# Nanobody replacements against a DUF4258 protein

The target is a DUF4258 domain-containing protein from unclassified Elusimicrobiota, possibly a single domain of it.

Target sequence: MVVTYTKHCEIRIKQRNLKKSYIEQTVLKPDKTIDSFGKRKLAQKKLFDKTLEVVFIQENNDFIIITAYWLTEVKE

Starting nanobody, numbered sequentially along the chain: QVQLQESGGGLVQAGGSLRLSCAASGRTISSLNIGWFRQAPGKEREFVAAVRWSSGRTYYADSVKGRFTISRDNAKNTVFLQMNSLKPEDTAVYYCAGQDGGYHLSIDDLYDYWGKGTQVTVSS

Folding the sequences together gives this model.
């Protein structure tokens, strides 16, 4: 099993002060997974008092992380 | 291939109004969620407003609610952002973006198609 981060995702992780361990917990043992457009999936997991959402592509047992953010940052 | 082109930016005095246009080609806007984002110098890009294609429901950042209105003209394949009561803090490059059925409209990473931006400058 390999978890790969896009260059864009690496930048966003740093900007958002996220840890890769949070992202990996979320994609490996999500509370909820939602299929999205194309090959993208969304995984959600409650961590601490917040919910992390991770956008990724899964091929077999490998994960490509596209982006991640706390749902409290969503303003809609 | 989807292309988005913004227009209508410029210099305006505080309290004034501008209307931005986002013309789409390669895809009908009746099948895309369309959002507006802005980025001021030295700041991160931030959500402004969006419209969900399926419902037509509109969403606004708190900083622009009551002042900005997003709307669509499906016949012209164009989305508008009417900006009223402009403030110097609204000064930014404004970007139009399109999303293929994403879930959250205020997360820029979920938008696949981006215009090149149009400058809005609000003088005090």
């Amino acid at each position: 099993m390999v978890v790969t981060y896009t260059k864009h995702c690496e930048i966003r992780i740093k900007q958002r002060n996220l840890k890769k361990s949070y992202i990996e917990q979320t994609v490996l043992k999500p509370d909820k997974t939602i299929d999205s457009f194309g090959k993208r999936k969304l995984a959600q997991k409650k961590l601490f008092d917040k919910t992390l959402e991770v956008v990724f592509i899964q091929e077999n047992n490998d994960f490509i992380i596209i982006t991640a953010y706390w749902l409290t940052e969503v303003k809609e | 291939q989807v292309q988005l082109q913004e227009s209508g930016g410029g210099l305006v005095q505080a309290g004034g109004s501008l209307r931005l246009s986002c013309a789409a080609s390669g895809r009908t806007i009746s099948s895309l969620n369309i959002g507006w984002f802005r980025q001021a110098p030295g700041k991160e890009r931030e959500f402004v407003a969006a419209v969900r294609w399926s419902s037509g429901r509109t969403y606004y950042a708190d900083s622009v609610k009551g002042r900005f209105t997003i709307s669509r003209d499906n016949a012209k394949n164009t989305v508008f952002l009417q900006m009223n009561s402009l403030k110097p803090e609204d000064t930014a490059v404004y970007y139009c973006a399109g999303q293929d059925g994403g879930y959250h409209l205020s997360i820029d990473d979920l938008y696949d198609y981006w215009g090149k931006g149009t400058q809005v400058t609000v003088s005090s």

Every structure and effect on binding here is computed, so each is a plausible estimate rather than a measurement.

## Y103→T + H104→Y

Q: The reference, meaning the best design so far, is initially the starting nanobody. How does this CDR3 mutant compare?

A: It is expected to hurt. In the reference, Y103 lies against the target's I34 and L42, while H104 hydrogen-bonds to its E53 and touches Y69 and V74. The mutant cannot be placed reliably on the target, so its new contacts are unknown.

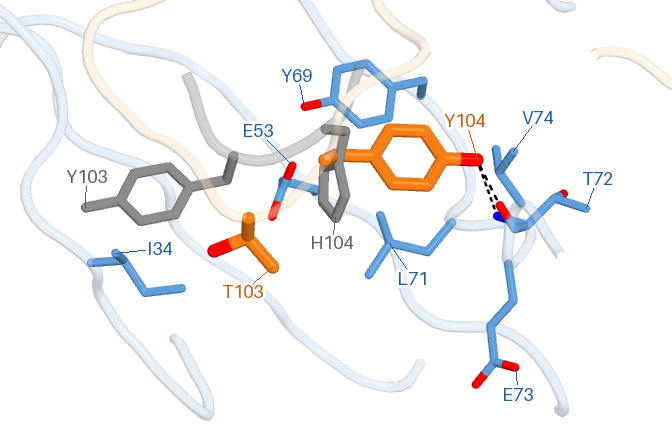
H104→Y + Y103→T near target I34, E53, Y69 and V74, with old side chains gray, new ones orange and target residues blue. Throughout, dashed lines are the polar contacts of just the one model drawn; the description keeps to bonds found in a majority of the models.

## D100→Y + D109→L

Q: What if two CDR3 aspartates give way to greasier residues?

A: The predicted effect is negative. D100 touches target F37. D109 forms salt bridges with target R12 and R16 and hydrogen bonds with H8 and T67, which a leucine side chain cannot do. That may be why no dependable complex emerges, though either replacement could be responsible.

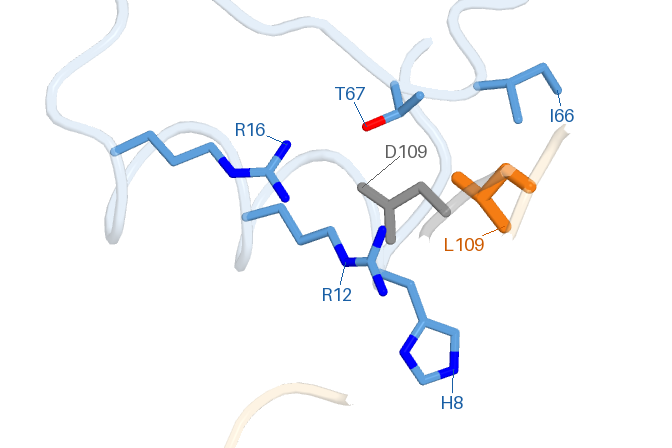
D109→L beside target H8, R12, R16 and T67.

## L105→K

Q: How does a lysine fare at this CDR3 position?

A: It is expected to hurt badly. L105 hydrogen-bonds to target E76 through its backbone, which lysine could do equally well. The old contact therefore does not explain why the mutant's placement becomes uncertain.

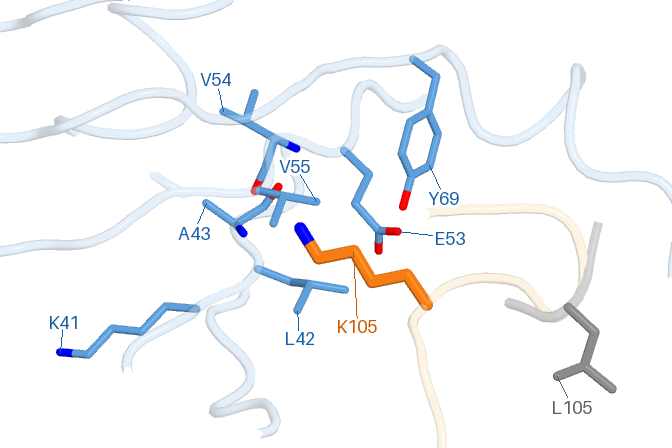
L105→K overlaid on the earlier pose, near target L42, E53, V55 and Y69.

## I107→M + D108→T

Q: Can CDR3 take a flexible methionine followed by a threonine?

A: The predicted effect is strongly negative, and no trustworthy pose appears. I107 nestles against target Y69 and V74, while D108 pairs with the arginines R12 and R16. Both the altered hydrophobic shape and the lost charge are plausible causes.

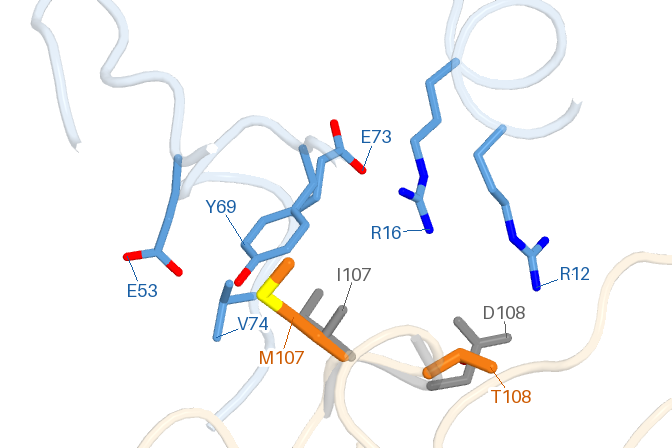
I107→M + D108→T overlaid on the earlier pose, near target R12, R16, Y69 and V74.

## Y103→R + I107→Y

Q: What comes of adding a charge and a ring to CDR3?

A: This pair is expected to hurt. Arginine brings charge to a position facing the target's hydrophobic I34 and L42, and tyrosine may crowd the space by Y69 and V74. With the binding geometry unresolved, both remain guesses.

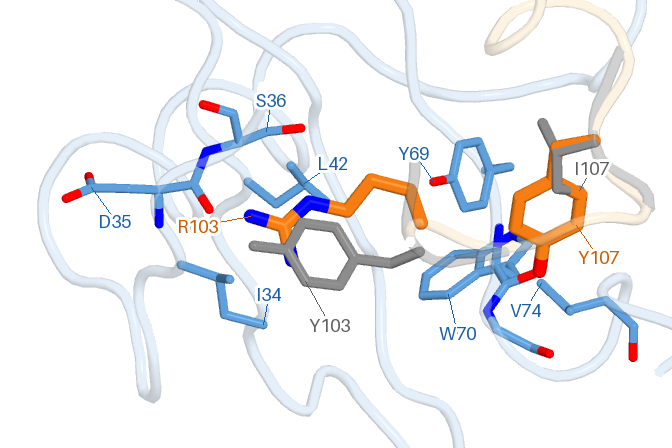
Y103→R + I107→Y overlaid on the earlier pose, near target I34, L42, Y69 and V74.

## I107→L + D108→E

Q: Do two conservative CDR3 replacements make a difference?

A: They do, and the predicted effect is negative. Leucine keeps the greasy character that suits target Y69 and V74, and glutamate keeps the charge that suits R12 and R16. The pose still becomes unreliable, perhaps because branching or reach matters.

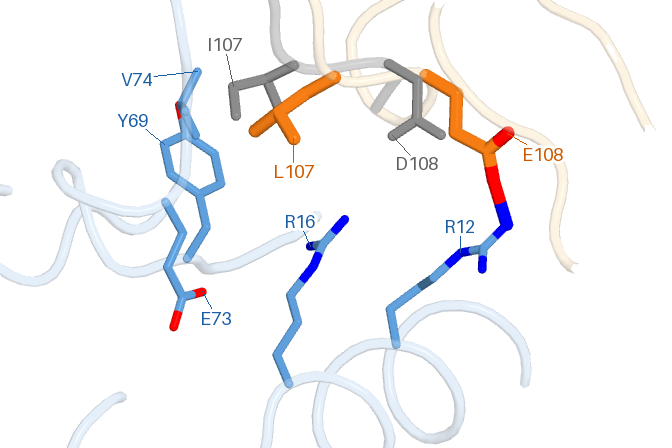
I107→L + D108→E beside target R12, R16, Y69 and V74.

## R52→W + Y103→R + L110→M

Q: What happens when CDR2 and CDR3 change together?

A: The combination is expected to hurt. Tryptophan cannot reproduce the salt bridge from R52 to target E76. The contacts of Y103 with target I34 and L42, and of L110 with V55, are also at stake. No clear pose helps apportion the blame.

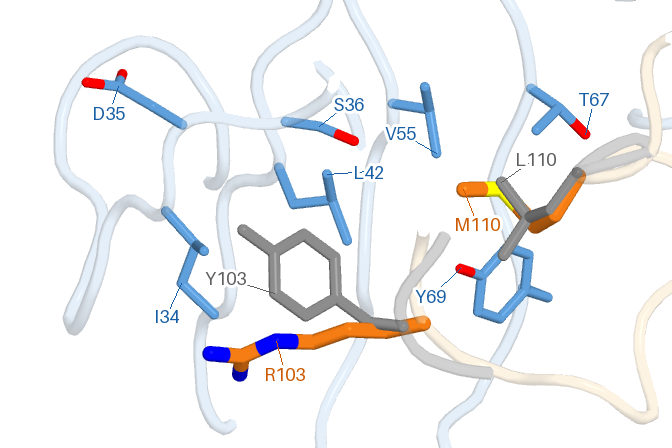
Y103→R + L110→M overlaid on the earlier pose, near target I34, L42 and V55.

## Y59→I

Q: What does swapping a CDR2 ring for a branched chain do?

A: The predicted effect is about neutral, so the starting design remains the reference. Isoleucine touches target E76 just as tyrosine does, suggesting that the ring is dispensable. Elsewhere, the binder's D62 gains a salt bridge with target K75, but its K65 brings a like charge near that same lysine. Y103 also gains a hydrogen bond to the backbone of target F37.

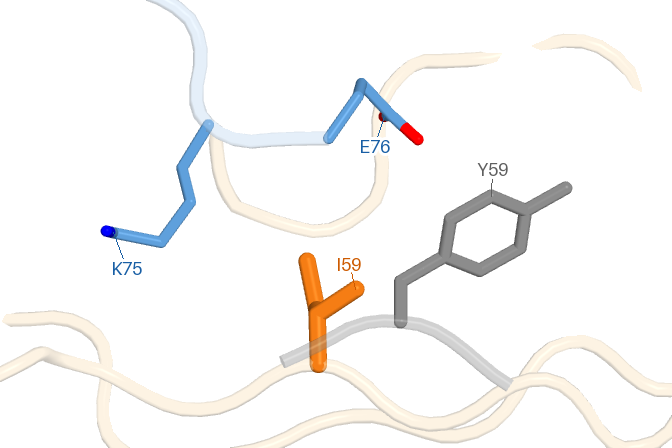
Y59→I beside target K75 and E76.

## L105→I + D109→R + D112→T

Q: How about shifting CDR3 toward positive charge?

A: A large negative effect is predicted, with no settled complex. Arginine at 109 would face the target's R12 and R16, and threonine at 112 gives up a salt bridge with its R40. Repulsion is a reasonable inference, although L105, whose backbone bonds to target E76, changes too.

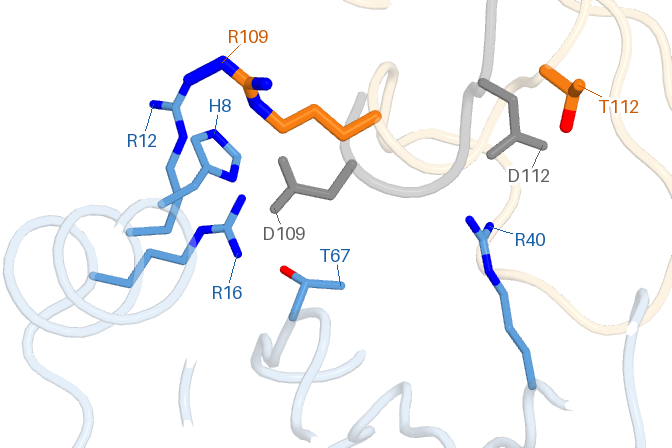
D109→R + D112→T beside target H8, R12, R16 and R40.

## D100→V + S106→R + D108→G

Q: What if CDR3 trades two acids and a serine for valine, glycine and arginine?

A: The trade is expected to hurt. S106 hydrogen-bonds to the backbone of target K75, an awkward neighbour for arginine. Glycine forfeits the salt bridges to target R12 and R16, and valine alters the contact with F37. The pose is too uncertain to separate these effects.

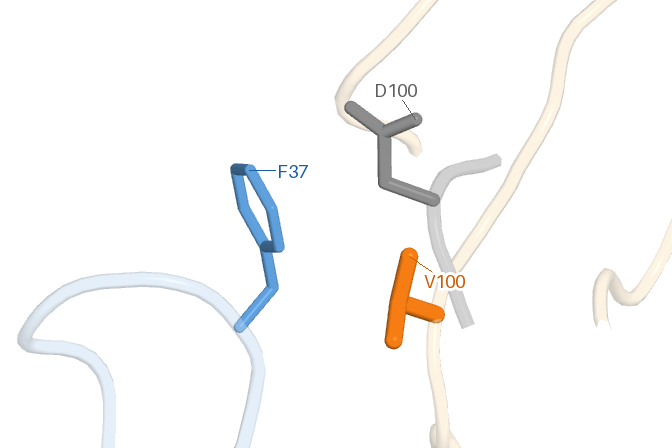
D100→V beside target F37.

## Y103→F + S106→A + L110→Y

Q: What follows when CDR3 loses two hydroxyls and gains a tyrosine?

A: The predicted effect is sharply negative, and placement is doubtful. Phenylalanine keeps a ring for target L42, but alanine has no hydroxyl to offer the K75 backbone. Tyrosine may also be too bulky where L110 meets target V55.

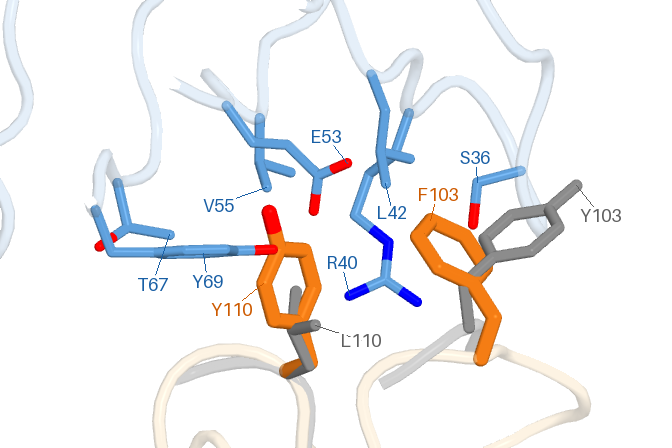
Y103→F + L110→Y overlaid on the earlier pose, near target L42, V55 and Y69.

## I107→F

Q: How does phenylalanine do on its own in CDR3?

A: It is expected to hurt, and no convincing pose results. This mutant isolates position 107: the patch formed by target Y69 and V74 seems to want isoleucine's shape as well as its hydrophobicity. That fits the earlier mutants carrying methionine, tyrosine or leucine here.

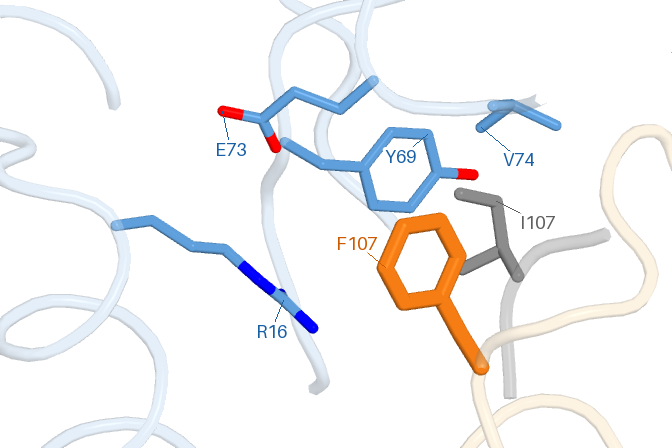
I107→F beside target R16, Y69 and V74.

## D109→G + L110→V

Q: What does trimming two adjacent CDR3 side chains do?

A: It is expected to hurt a great deal. Glycine removes the side chain that engages target H8, R12, R16 and T67, and valine may fall short of V55. Those losses plausibly explain the lack of a well-defined complex.

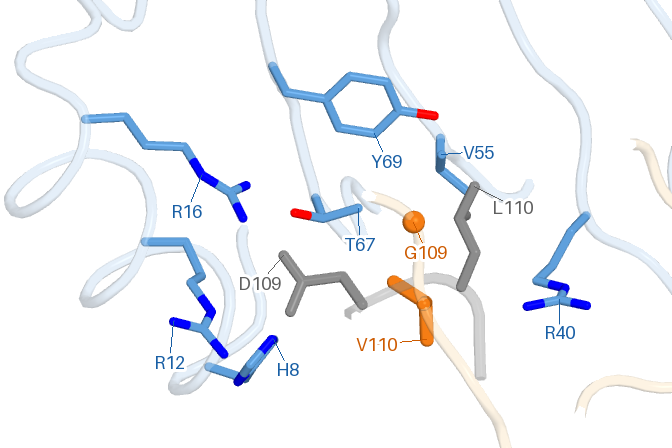
D109→G + L110→V overlaid on the earlier pose, near target H8, R12, R16 and V55.

## Y103→F + H104→R + D108→E

Q: What if two CDR3 replacements seen earlier join an arginine at 104?

A: The predicted effect is positive, and this mutant becomes the reference. R104 turns histidine's hydrogen bond with target E53 into a salt bridge, and touches V74 and E76 but no longer Y69. F103 keeps target L42 but loses I34, and E108 keeps R12 but loses R16. S106 gains a backbone hydrogen bond to target E76, while D109 loses its bond to H8. The new charge pair is an attractive explanation, but no mutant tests it alone.

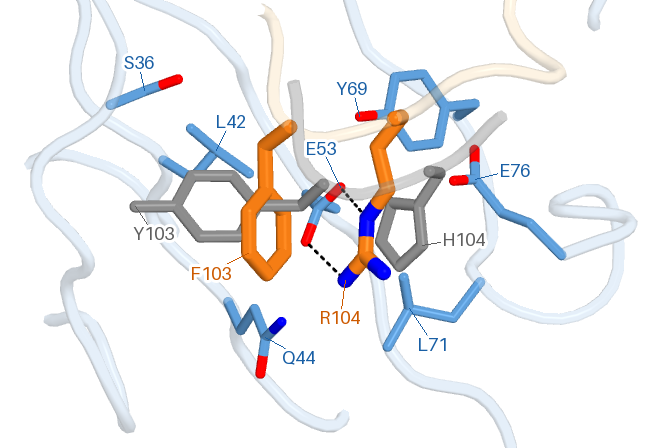
H104→R + Y103→F beside target L42, E53, Y69 and E76.

## L105→K

Q: How does lysine at 105 fare in the new reference?

A: This time it is expected to help greatly, and it is carried forward. Where leucine touches target E76 and bonds to it through the backbone, K105 rests on V74, pairs backbone to backbone with it, and hydrogen-bonds to the E76 backbone.

The whole pose shifts. In the binder's framework, E44 now touches target I11, and the backbone of R45 bonds to R12. R104 trades its contact with target E76 for L71, while D100 leaves F37 and F103 leaves L42. Since the same replacement is unfavorable in the starting design, its benefit apparently depends on one or more of the changes at 103, 104 and 108.

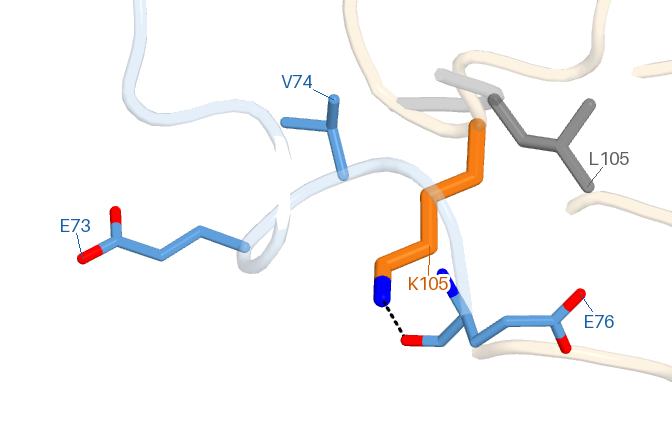
L105→K near target E73, V74 and E76, with the old binder overlaid on the new pose.

## K105→M + S106→E

Q: What if methionine takes that lysine's place, with an acid next door?

A: The predicted effect is heavily negative. M105 pairs with the backbone of target K75, giving up lysine's bonds to V74 and E76. Whereas S106 only grazes target R16 and V74, E106 lies against V74 and K75 and bonds to the K75 backbone. Y59 and R104 gain contacts with target K75 and Y69, respectively, and D109 no longer rests on H8. The added contacts seemingly cannot make up for the altered backbone pairing.

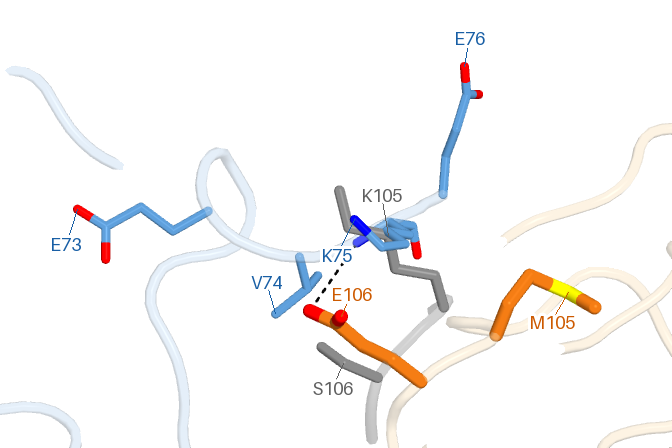
K105→M + S106→E beside target V74, K75 and E76.

## R57→S + Q99→S + I107→V

Q: What about three smaller side chains across CDR2 and CDR3?

A: They are expected to hurt severely, leaving no credible pose. Serine cannot keep the salt bridge that R57 makes with target E76 in the reference, and valine offers less surface to Y69 and V74. Q99 has no consistent target contact, so its part is unclear.

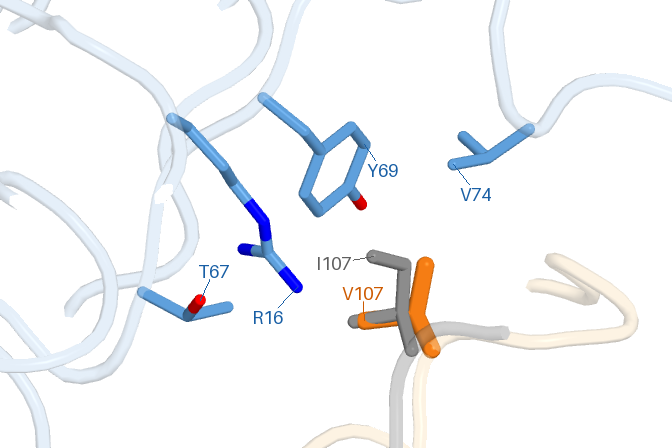
I107→V beside target R16, Y69 and V74.

## D109→T + D112→Q

Q: What if two CDR3 acids become neutral but stay polar?

A: The pair is expected to help and is kept. In the shifted pose, neither aspartate forms a salt bridge, so their charges may have become dispensable. T109 still touches target H8 and I66 and bonds through its backbone to R40, though the hydrogen bond to H8 and the contact with T67 go. Q112 lies against target F37, as D112 does. Burying less unpaired charge might explain the gain, which belongs to the pair jointly.

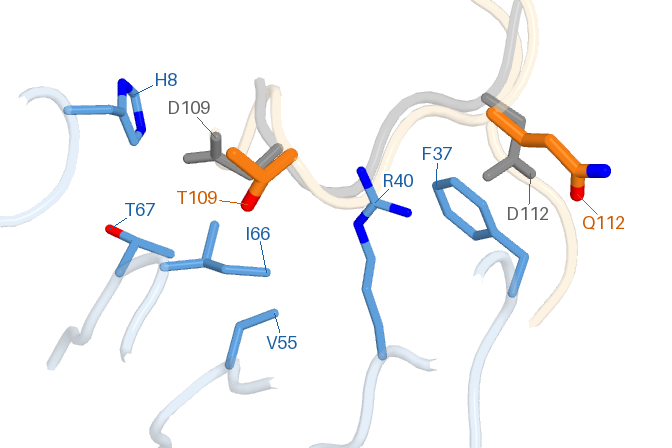
D109→T + D112→Q beside target H8, F37, R40 and I66.

## The overall best design

The best design carries Y103→F + H104→R + L105→K + D108→E + D109→T + D112→Q. Its predicted binding is far better than the start's, and its interface is modelled with confidence.

Final sequence: QVQLQESGGGLVQAGGSLRLSCAASGRTISSLNIGWFRQAPGKEREFVAAVRWSSGRTYYADSVKGRFTISRDNAKNTVFLQMNSLKPEDTAVYYCAGQDGGFRKSIETLYQYWGKGTQVTVSS

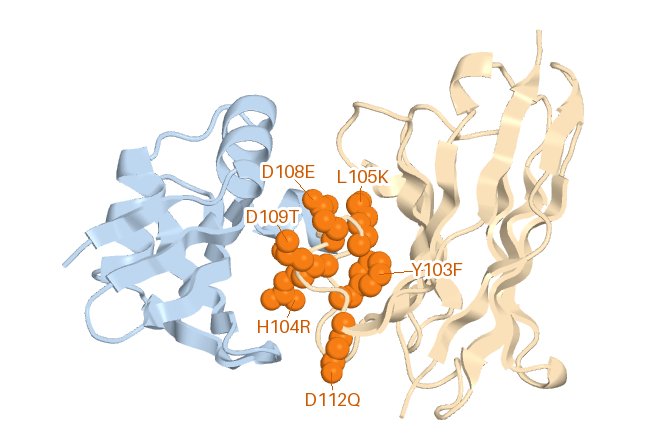
The whole final complex, with the target pale blue, the binder pale orange and the side chains that differ from the start as orange spheres.

## What this target wants from a binder

The predictions favor an interface carried by CDR3. Arginine at 104 pairs with target E53, despite a nearby like charge on K75, and glutamate at 108 engages target R12 and H8. In that setting, lysine at 105 secures the V74–E76 stretch of the target's backbone.

The hydrophobic positions favor isoleucine at 107, against target Y69 and V74, and leucine at 110, against L42 and V55. In the final pose, neutral polar residues suit 109, by target H8 and I66, and 112, by F37. CDR2 supports this with R57 and Y59 at target E76, while framework E44 and R45 meet the target helix at I11 and R12.

The predictions argue against reshaping 107. On the weaker evidence of combined replacements, they also disfavor changing 110, removing the acid at 108 or the arginine at 57, and placing positive charge opposite the target's arginines. They favor judging each replacement in its current setting, since the lysine at 105 is expected to hurt one design and help another.